The target is a type II toxin-antitoxin system RelE/ParE family toxin from Trichonephila, possibly a single domain of it.

Target sequence: MNQERLFYRVTQEKSVVKSLKKVPKMYSPAIQELMCHLEVDPLNASQKSLSGVHNGYIKRIGDWRIIYIVDPKNRTVNLVKMEQRKNVYK

Starting nanobody binder, numbered sequentially rather than by an antibody scheme: QVQLVESGGGLVQAGGSLRLSCVVSGSIPSIYIIGWYRQAPGKQRELVAAINSGGGTKYVDSVKGRFTISKDNAKKTVYLQMNSLKPEDTADYFCNLTYQGAPYFSVWGQGTQVTVSS

In silico complex, binder last:
């Protein structure tokens, strides 16, 4: 068995790369833990599923939400969107 | 079917060492990942380290260089060697096994408490 295929490969959409640069440095440890957790067991890295998307998940870090999709067959995780939650100014 | 039992937790002074054991029994799958996780009061459970069935390892940054995960296939045991312990390592430590084939499944142990005093 190929050891690289036993851990997941994590990829990021271009917009996620840009958003990660905006996140305050105080969240860097939580982001690193998430990235490591996604390589290890992405189906358990979040308890919040993305509605209507098979193996889609949402992870919250501070005011930020990271949306990712898991492909267990290919052992990949793709971070598709990262957005700051808007205040309920409404 | 698969059961995990952690042991080796306790009270230790800062700078000290502990070795946690996770004994796996039952029908162990051929393709798996075993991870150590920890949960401090008021915090969510977080990954610490993992080892896969092929022997590959991963660590979170906060424990790199201090913690080592290893396994003994003959004893069906996964170890977490924790050196240079700090008060912030105080937590309940859990091992987890996931089957990486179909159907995916996940099993948790009951945990072992580690308390690091200053």

All structures and effects on binding here are computed, not measured, and may be mistaken.

The binder's Gly54, in CDR2, only brushes the target's Gln3 and Leu6. How does Gly54 to Thr compare with the starting design, the first incumbent?

Prediction: The substitution is computed to be neutral. Threonine rests against target Leu6, but this contact apparently adds little, and the incumbent stays.

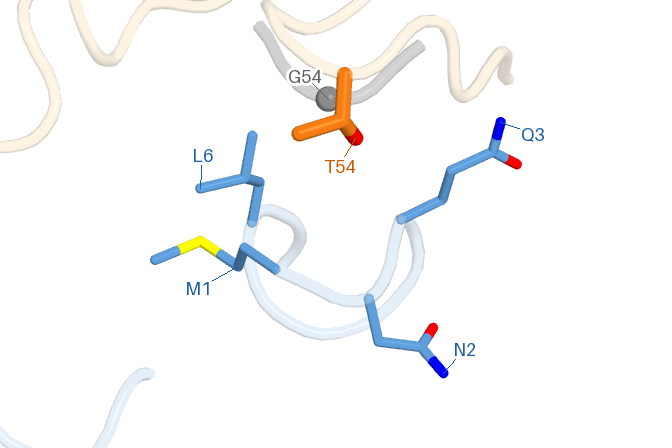
Gly54 to Thr near target Gln3 and Leu6, with the old residue gray, the new one orange and the target's residues blue. Only one of the repeated predictions is pictured each time, with dashes for its possible hydrogen bonds; only those that persist from model to model count as bonds in the text.

Binder Asn52 in CDR2 lies against target Leu6 and Phe7, while Thr98 in CDR3 grazes target Asp41 and Asn44. What follows from Asn52 to Asp with Thr98 to Tyr?

Prediction: The pair is computed to be strongly unfavorable and is dropped. Asp52 keeps the same neighbors, and Tyr98 meets target Val40 and hydrogen bonds to Asp41. Elsewhere, binder Ser106 loses its hydrogen bond to target Asn44, and binder Glu46 comes close to the like charge of target Glu33. A charge beside nonpolar residues or the bulk of tyrosine could be responsible.

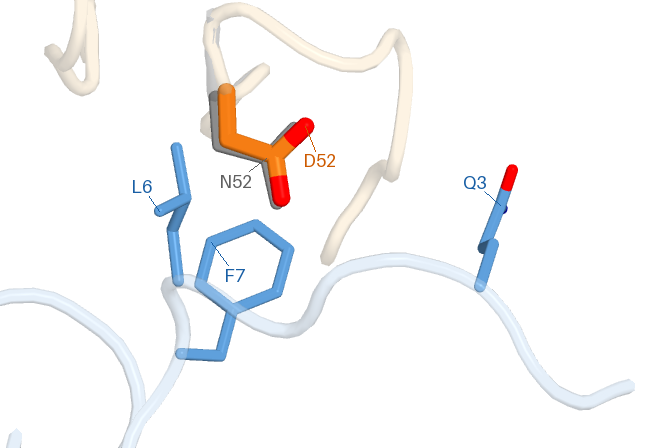
Asn52 to Asp beside target Gln3, Leu6 and Phe7.

Binder Ile31 in CDR1 skims target Met1 and Leu6, and Ala102 in CDR3 has no lasting target contact. What do Ile31 to Asn and Ala102 to Arg do together?

Prediction: Computed to be neutral, this variant is not kept. Asn31 only grazes target Arg5 and Arg102 finds no steady partner, suggesting that both positions are peripheral.

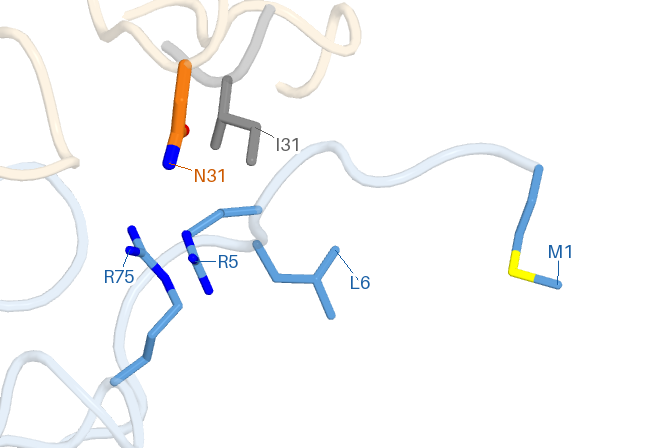
Ile31 to Asn with target Met1, Arg5 and Leu6.

With binder Ile31 still at the edge of target Met1 and Leu6, how does Ile31 to Leu fare?

Prediction: The computed effect is neutral, so isoleucine stays. Leucine makes only faint contact with target Leu6, probably too little for its shape to matter.

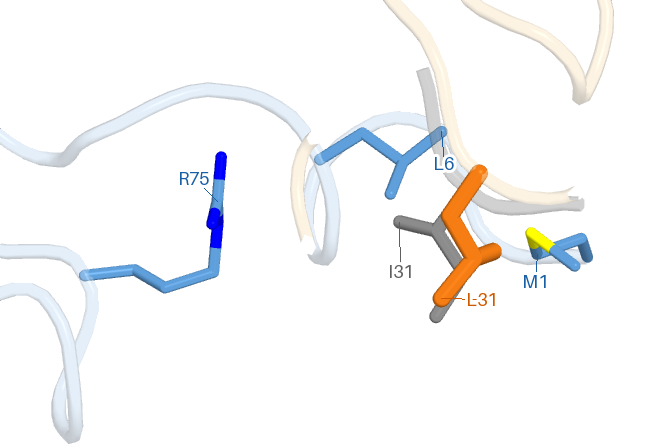
Ile31 to Leu with target Met1, Leu6 and Arg75.

What happens with Gly54 to Val, which adds a branched nonpolar side chain where the binder's glycine brushes target Gln3 and Leu6?

Prediction: This too is computed to be neutral and is set aside. Valine settles against both residues and its backbone hydrogen bonds to Gln3, while binder Ser106 loses its bond to target Asn44. Extra contact here seems to bring no net benefit.

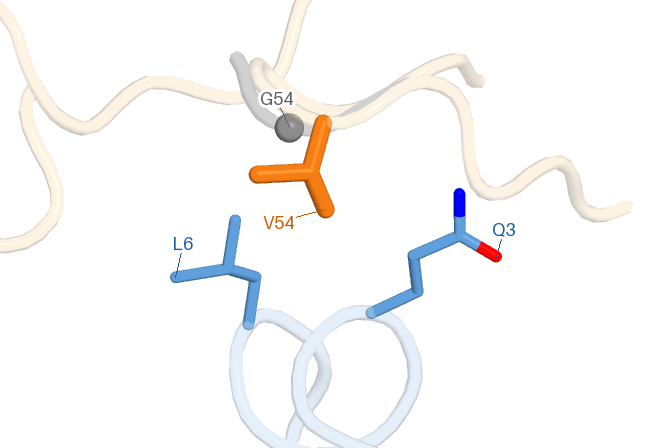
Gly54 to Val beside target Gln3 and Leu6.

Binder Tyr104 in CDR3 hydrogen bonds to target Asp41 and Asn44 and lies against Asp41 and Leu43. What is the effect of Tyr104 to Phe?

Prediction: It is computed to be strongly unfavorable, and tyrosine stays. Lacking the hydroxyl, the ring loses both bonds and only grazes Asp41 and Asn44. The binder's framework also changes: Tyr37 and Leu47 lose hydrogen bonds to target His37 and Glu33, respectively, though binder Ser62 gains one to Glu33. The hydroxyl probably helps anchor CDR3.

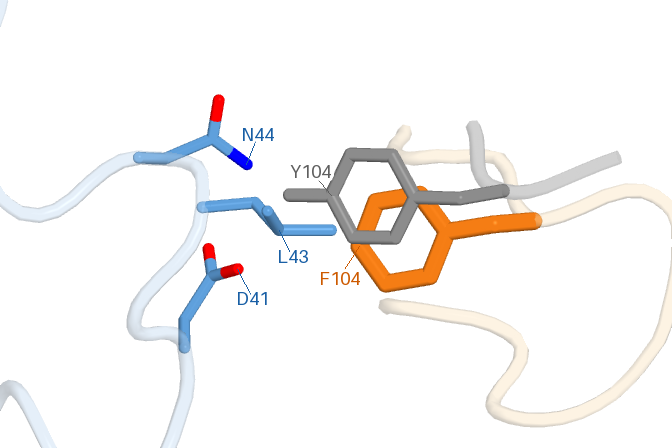
Tyr104 to Phe among target Asp41, Leu43 and Asn44.

Binder Lys58 in CDR2 lies along target Phe7, Glu39 and Val40, forming a salt bridge with Glu39. How does Lys58 to Arg compare?

Prediction: The substitution is computed to be favorable, and this variant becomes the incumbent. Arginine keeps those contacts and adds a salt bridge to target Glu4, although binder Ser106 loses its bond to target Asn44. Its longer reach and broader charged group plausibly suit this acidic patch.

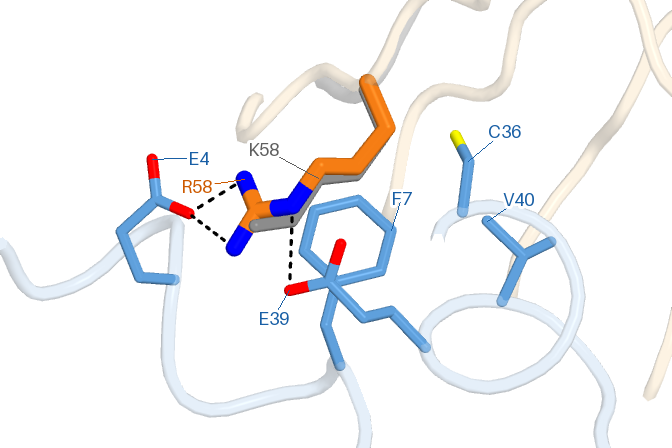
Lys58 to Arg among target Glu4, Phe7, Glu39 and Val40.

In the new incumbent, Ile31 has no steady target contact and Gly54 skims target Gln3 and Leu6. What comes of Ile31 to Arg with Gly54 to Gln?

Prediction: Together they are computed to be neutral, and neither is kept. Arg31 grazes target Arg5 and Leu6, Gln54 leans on Leu6, and binder Asn52 loses a hydrogen bond to the backbone of target Gln3. Both substituted positions appear tolerant.

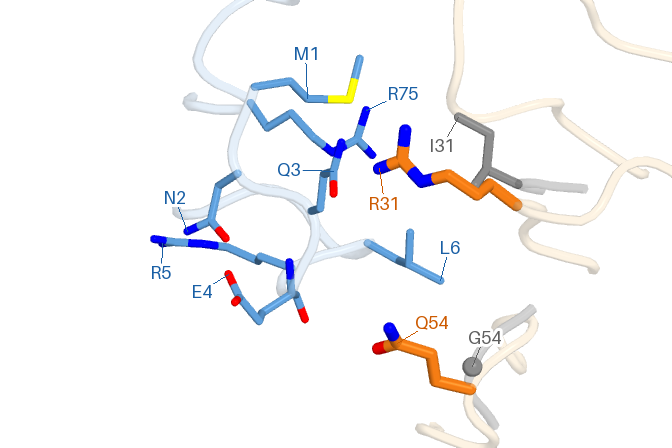
Gly54 to Gln and Ile31 to Arg near target Gln3, Arg5 and Leu6.

Binder Asn52 hydrogen bonds to the backbone of target Gln3 and rests on Leu6 and Phe7, while its CDR2 neighbor Ser53 brushes Leu6. How do Asn52 to Ile and Ser53 to Val fare?

Prediction: The variant is computed to be strongly unfavorable and is discarded. Ile52 keeps the nonpolar contacts but cannot make the side-chain hydrogen bond, and Val53 has no steady partner. Binder Ile33 leaves target Val40, and binder Gln100 swaps its bond to target Arg75 for one to the Val40 backbone. Position 52 may prefer a neutral amide, but neither substitution is isolated, and the previous variant loses the Gln3 bond without penalty.

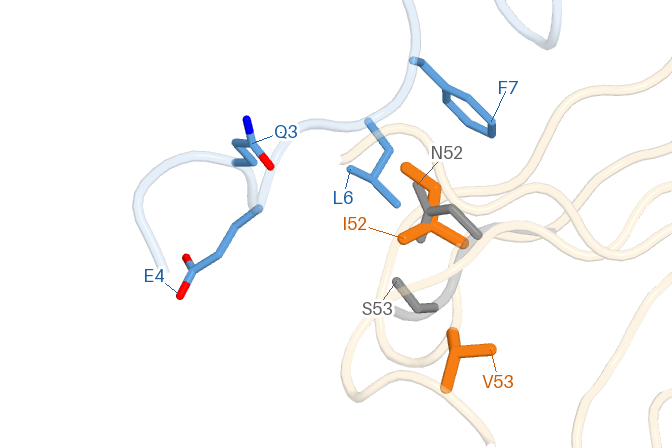
Asn52 to Ile and Ser53 to Val near target Gln3, Leu6 and Phe7.

Binder Ile33 in CDR1 sits against target Phe7 and Val40. What does Ile33 to Trp do?

Prediction: Tryptophan is computed to be strongly unfavorable, so the incumbent stands. It keeps both contacts and hydrogen bonds to the Val40 backbone, while binder Thr98 gains a bond to target Asp41. These contacts do not explain the result, though the large ring may be hard to accommodate.

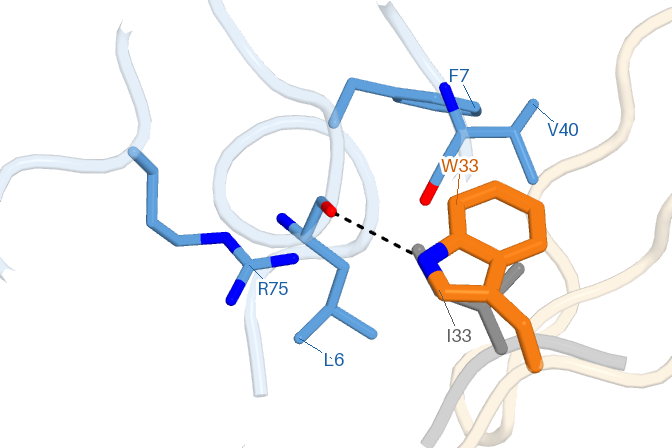
Ile33 to Trp beside target Phe7 and Val40.

Binder Ile33 rests on target Phe7 and Val40, and binder Thr98 just reaches target Asp41. What about Ile33 to Val with Thr98 to Ser?

Prediction: This pair is computed to be favorable and joins Arg58 in the incumbent. Val33 only grazes Phe7 and Val40, while Ser98 hydrogen bonds to Asp41. Binder Gln100 also bonds to Asp41, and binder Tyr37 to target Asn44. Smaller side chains may let these polar groups settle together, but neither substitution can be credited alone.

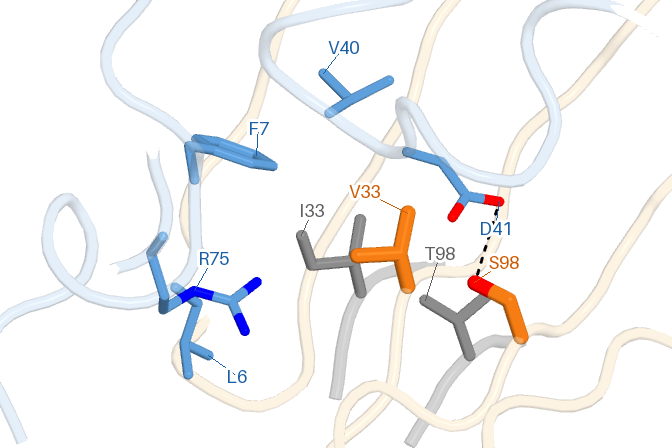
Ile33 to Val and Thr98 to Ser near target Phe7, Val40 and Asp41.

Binder Ser53 makes glancing contact with target Leu6. How does Ser53 to Lys compare with the incumbent?

Prediction: The change is computed to be neutral and is not adopted. Lysine finds no steady partner. Binder Asn52 leaves target Leu6 and moves its hydrogen bond from the target backbone at Gln3 to Arg5. Binder Arg58 loses its bridge to target Glu4, suggesting that this bridge is dispensable here.

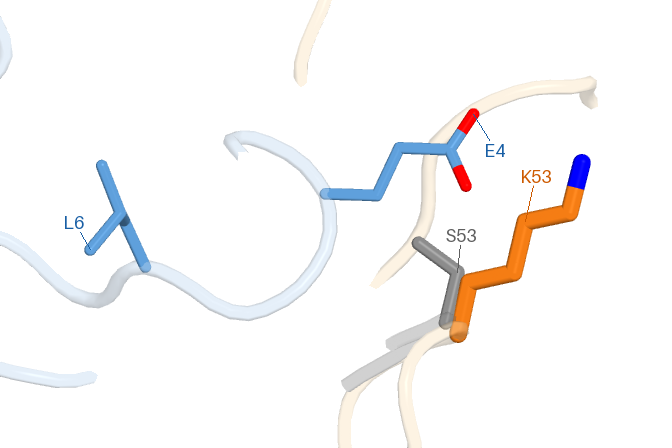
Ser53 to Lys with target Glu4 and Leu6.

Binder Gly56 in CDR2 skims target Gln3 and Phe7, while binder Tyr104 bonds to target Asp41 and lies against it and Leu43. What results from Gly56 to Asp with Tyr104 to Val?

Prediction: Computed to be unfavorable, the pair is dropped. Asp56 meets Phe7, and Val104 keeps Leu43 but loses Asp41. Binder Tyr37 loses its bond to target Asn44, and binder Asn52 again shifts toward target Arg5. Losing the tyrosine is a likely cause, although Asp56 may contribute.

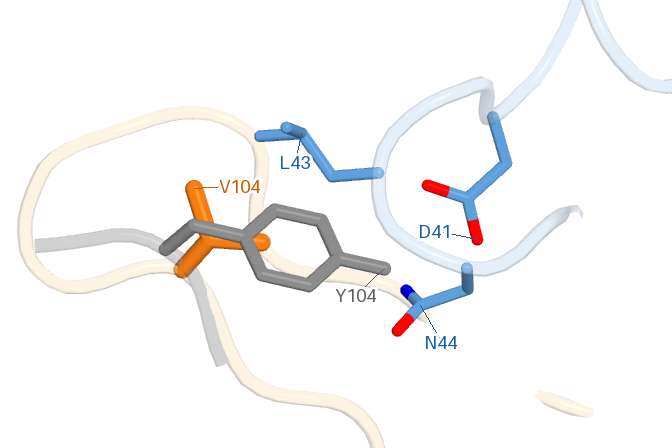
Tyr104 to Val among target Asp41, Leu43 and Asn44.

Binder Arg58 forms salt bridges with target Glu4 and Glu39 and lies along target Phe7 and Val40. What does Arg58 to Gly do?

Prediction: Glycine is computed to be strongly unfavorable, so arginine stays. Both bridges vanish, leaving only faint contact with Phe7. The binder shifts on the target, and its Glu46 and Leu47 lose their hold on target Glu33. A long, positive side chain here probably helps position the whole nanobody.

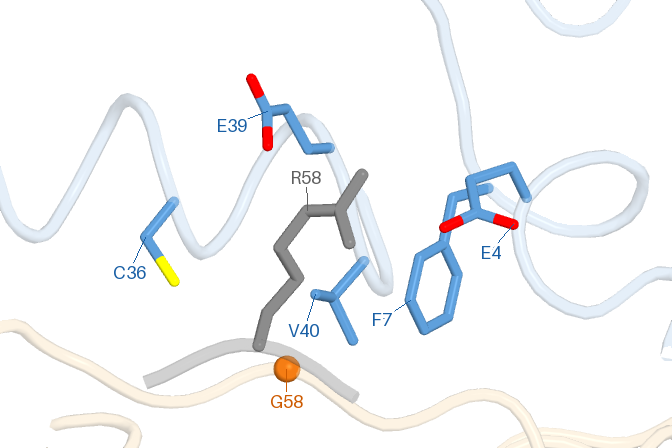
Arg58 to Gly among target Glu4, Phe7, Glu39 and Val40.

The incumbent's Tyr104 bonds to target Asp41 and rests on Leu43. How does Tyr104 to Phe fare now that the binder carries Val33, Arg58 and Ser98?

Prediction: It is computed to be unfavorable, though less severely than before, and tyrosine stays. Phenylalanine lies against target Leu43 and Asn44 without bonding to Asp41, and binder Asn96 replaces Tyr37 as the hydrogen-bond partner of Asn44. Ring contact alone apparently cannot replace the hydroxyl.

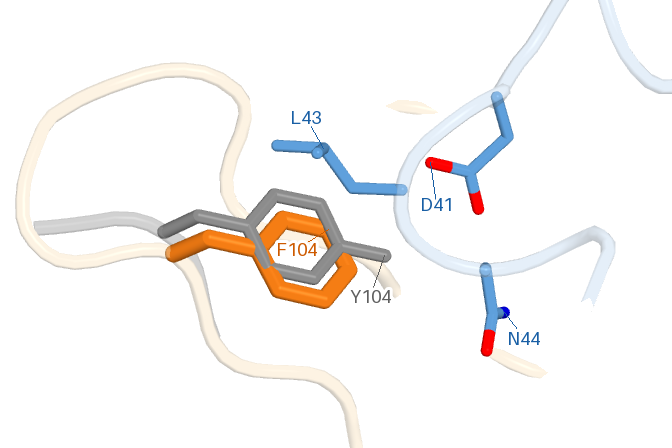
Tyr104 to Phe beside target Asp41, Leu43 and Asn44.

Binder Ile31 grazes target Leu6, and binder Gly56 skims target Gln3 and Phe7. What follows from Ile31 to Val with Gly56 to Asn?

Prediction: The variant is computed to be neutral, and the incumbent remains. Val31 has no lasting target contact, Asn56 rests on Phe7, and binder Arg58 again loses its bridge to target Glu4. Position 56 seems to have room for a small side chain.

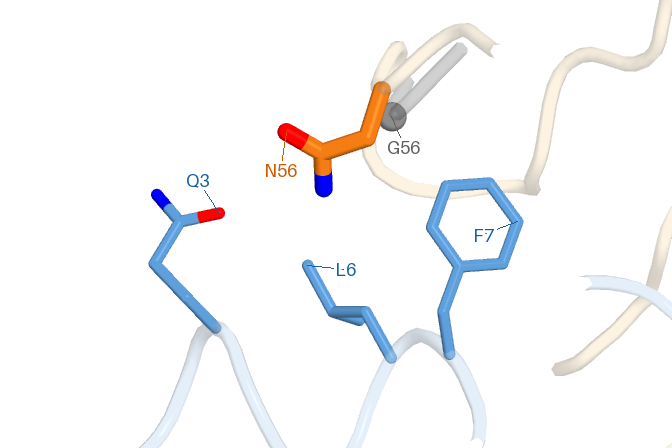
Gly56 to Asn near target Gln3, Leu6 and Phe7.

The best design overall carries Ile33 to Val, Lys58 to Arg and Thr98 to Ser. It is computed to be far more favorable than the starting design, and its interface is predicted with confidence.

Final sequence: QVQLVESGGGLVQAGGSLRLSCVVSGSIPSIYVIGWYRQAPGKQRELVAAINSGGGTRYVDSVKGRFTISKDNAKKTVYLQMNSLKPEDTADYFCNLSYQGAPYFSVWGQGTQVTVSS

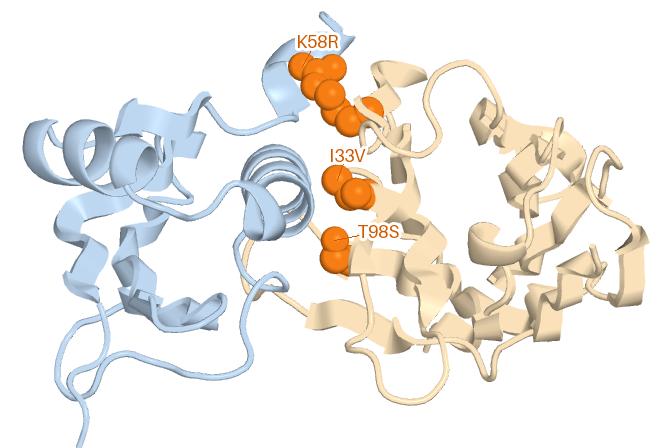
The whole final complex, with the target pale blue, the binder pale orange and the changed side chains of Val33, Arg58 and Ser98 as orange spheres.

Against this target, the predictions favor two anchors. One is a long, positive side chain at binder position 58, arginine in preference to lysine, lying across target Phe7 and Val40 and pairing with Glu39 and sometimes Glu4. The other is tyrosine at binder position 104, with its ring on target Leu43 and its hydroxyl bonded to Asp41, which binder Ser98 and Gln100 also engage. The smaller Val33 and Ser98 are favored as a pair. The binder's framework residues Tyr37, Glu46, Leu47, Val60 and Asp61 cover the target's helical stretch from Gln32 to Val40, though no variant tests them.

The predictions argue against removing the side chain at binder position 58, dropping the hydroxyl at 104 or placing tryptophan at 33. They also suggest keeping Asn52 and avoiding tyrosine at 98, although that evidence comes only from paired substitutions. Binder positions 31, 53, 54, 56 and 102 each tolerate some change, but none of the variants tried there brings a computed gain.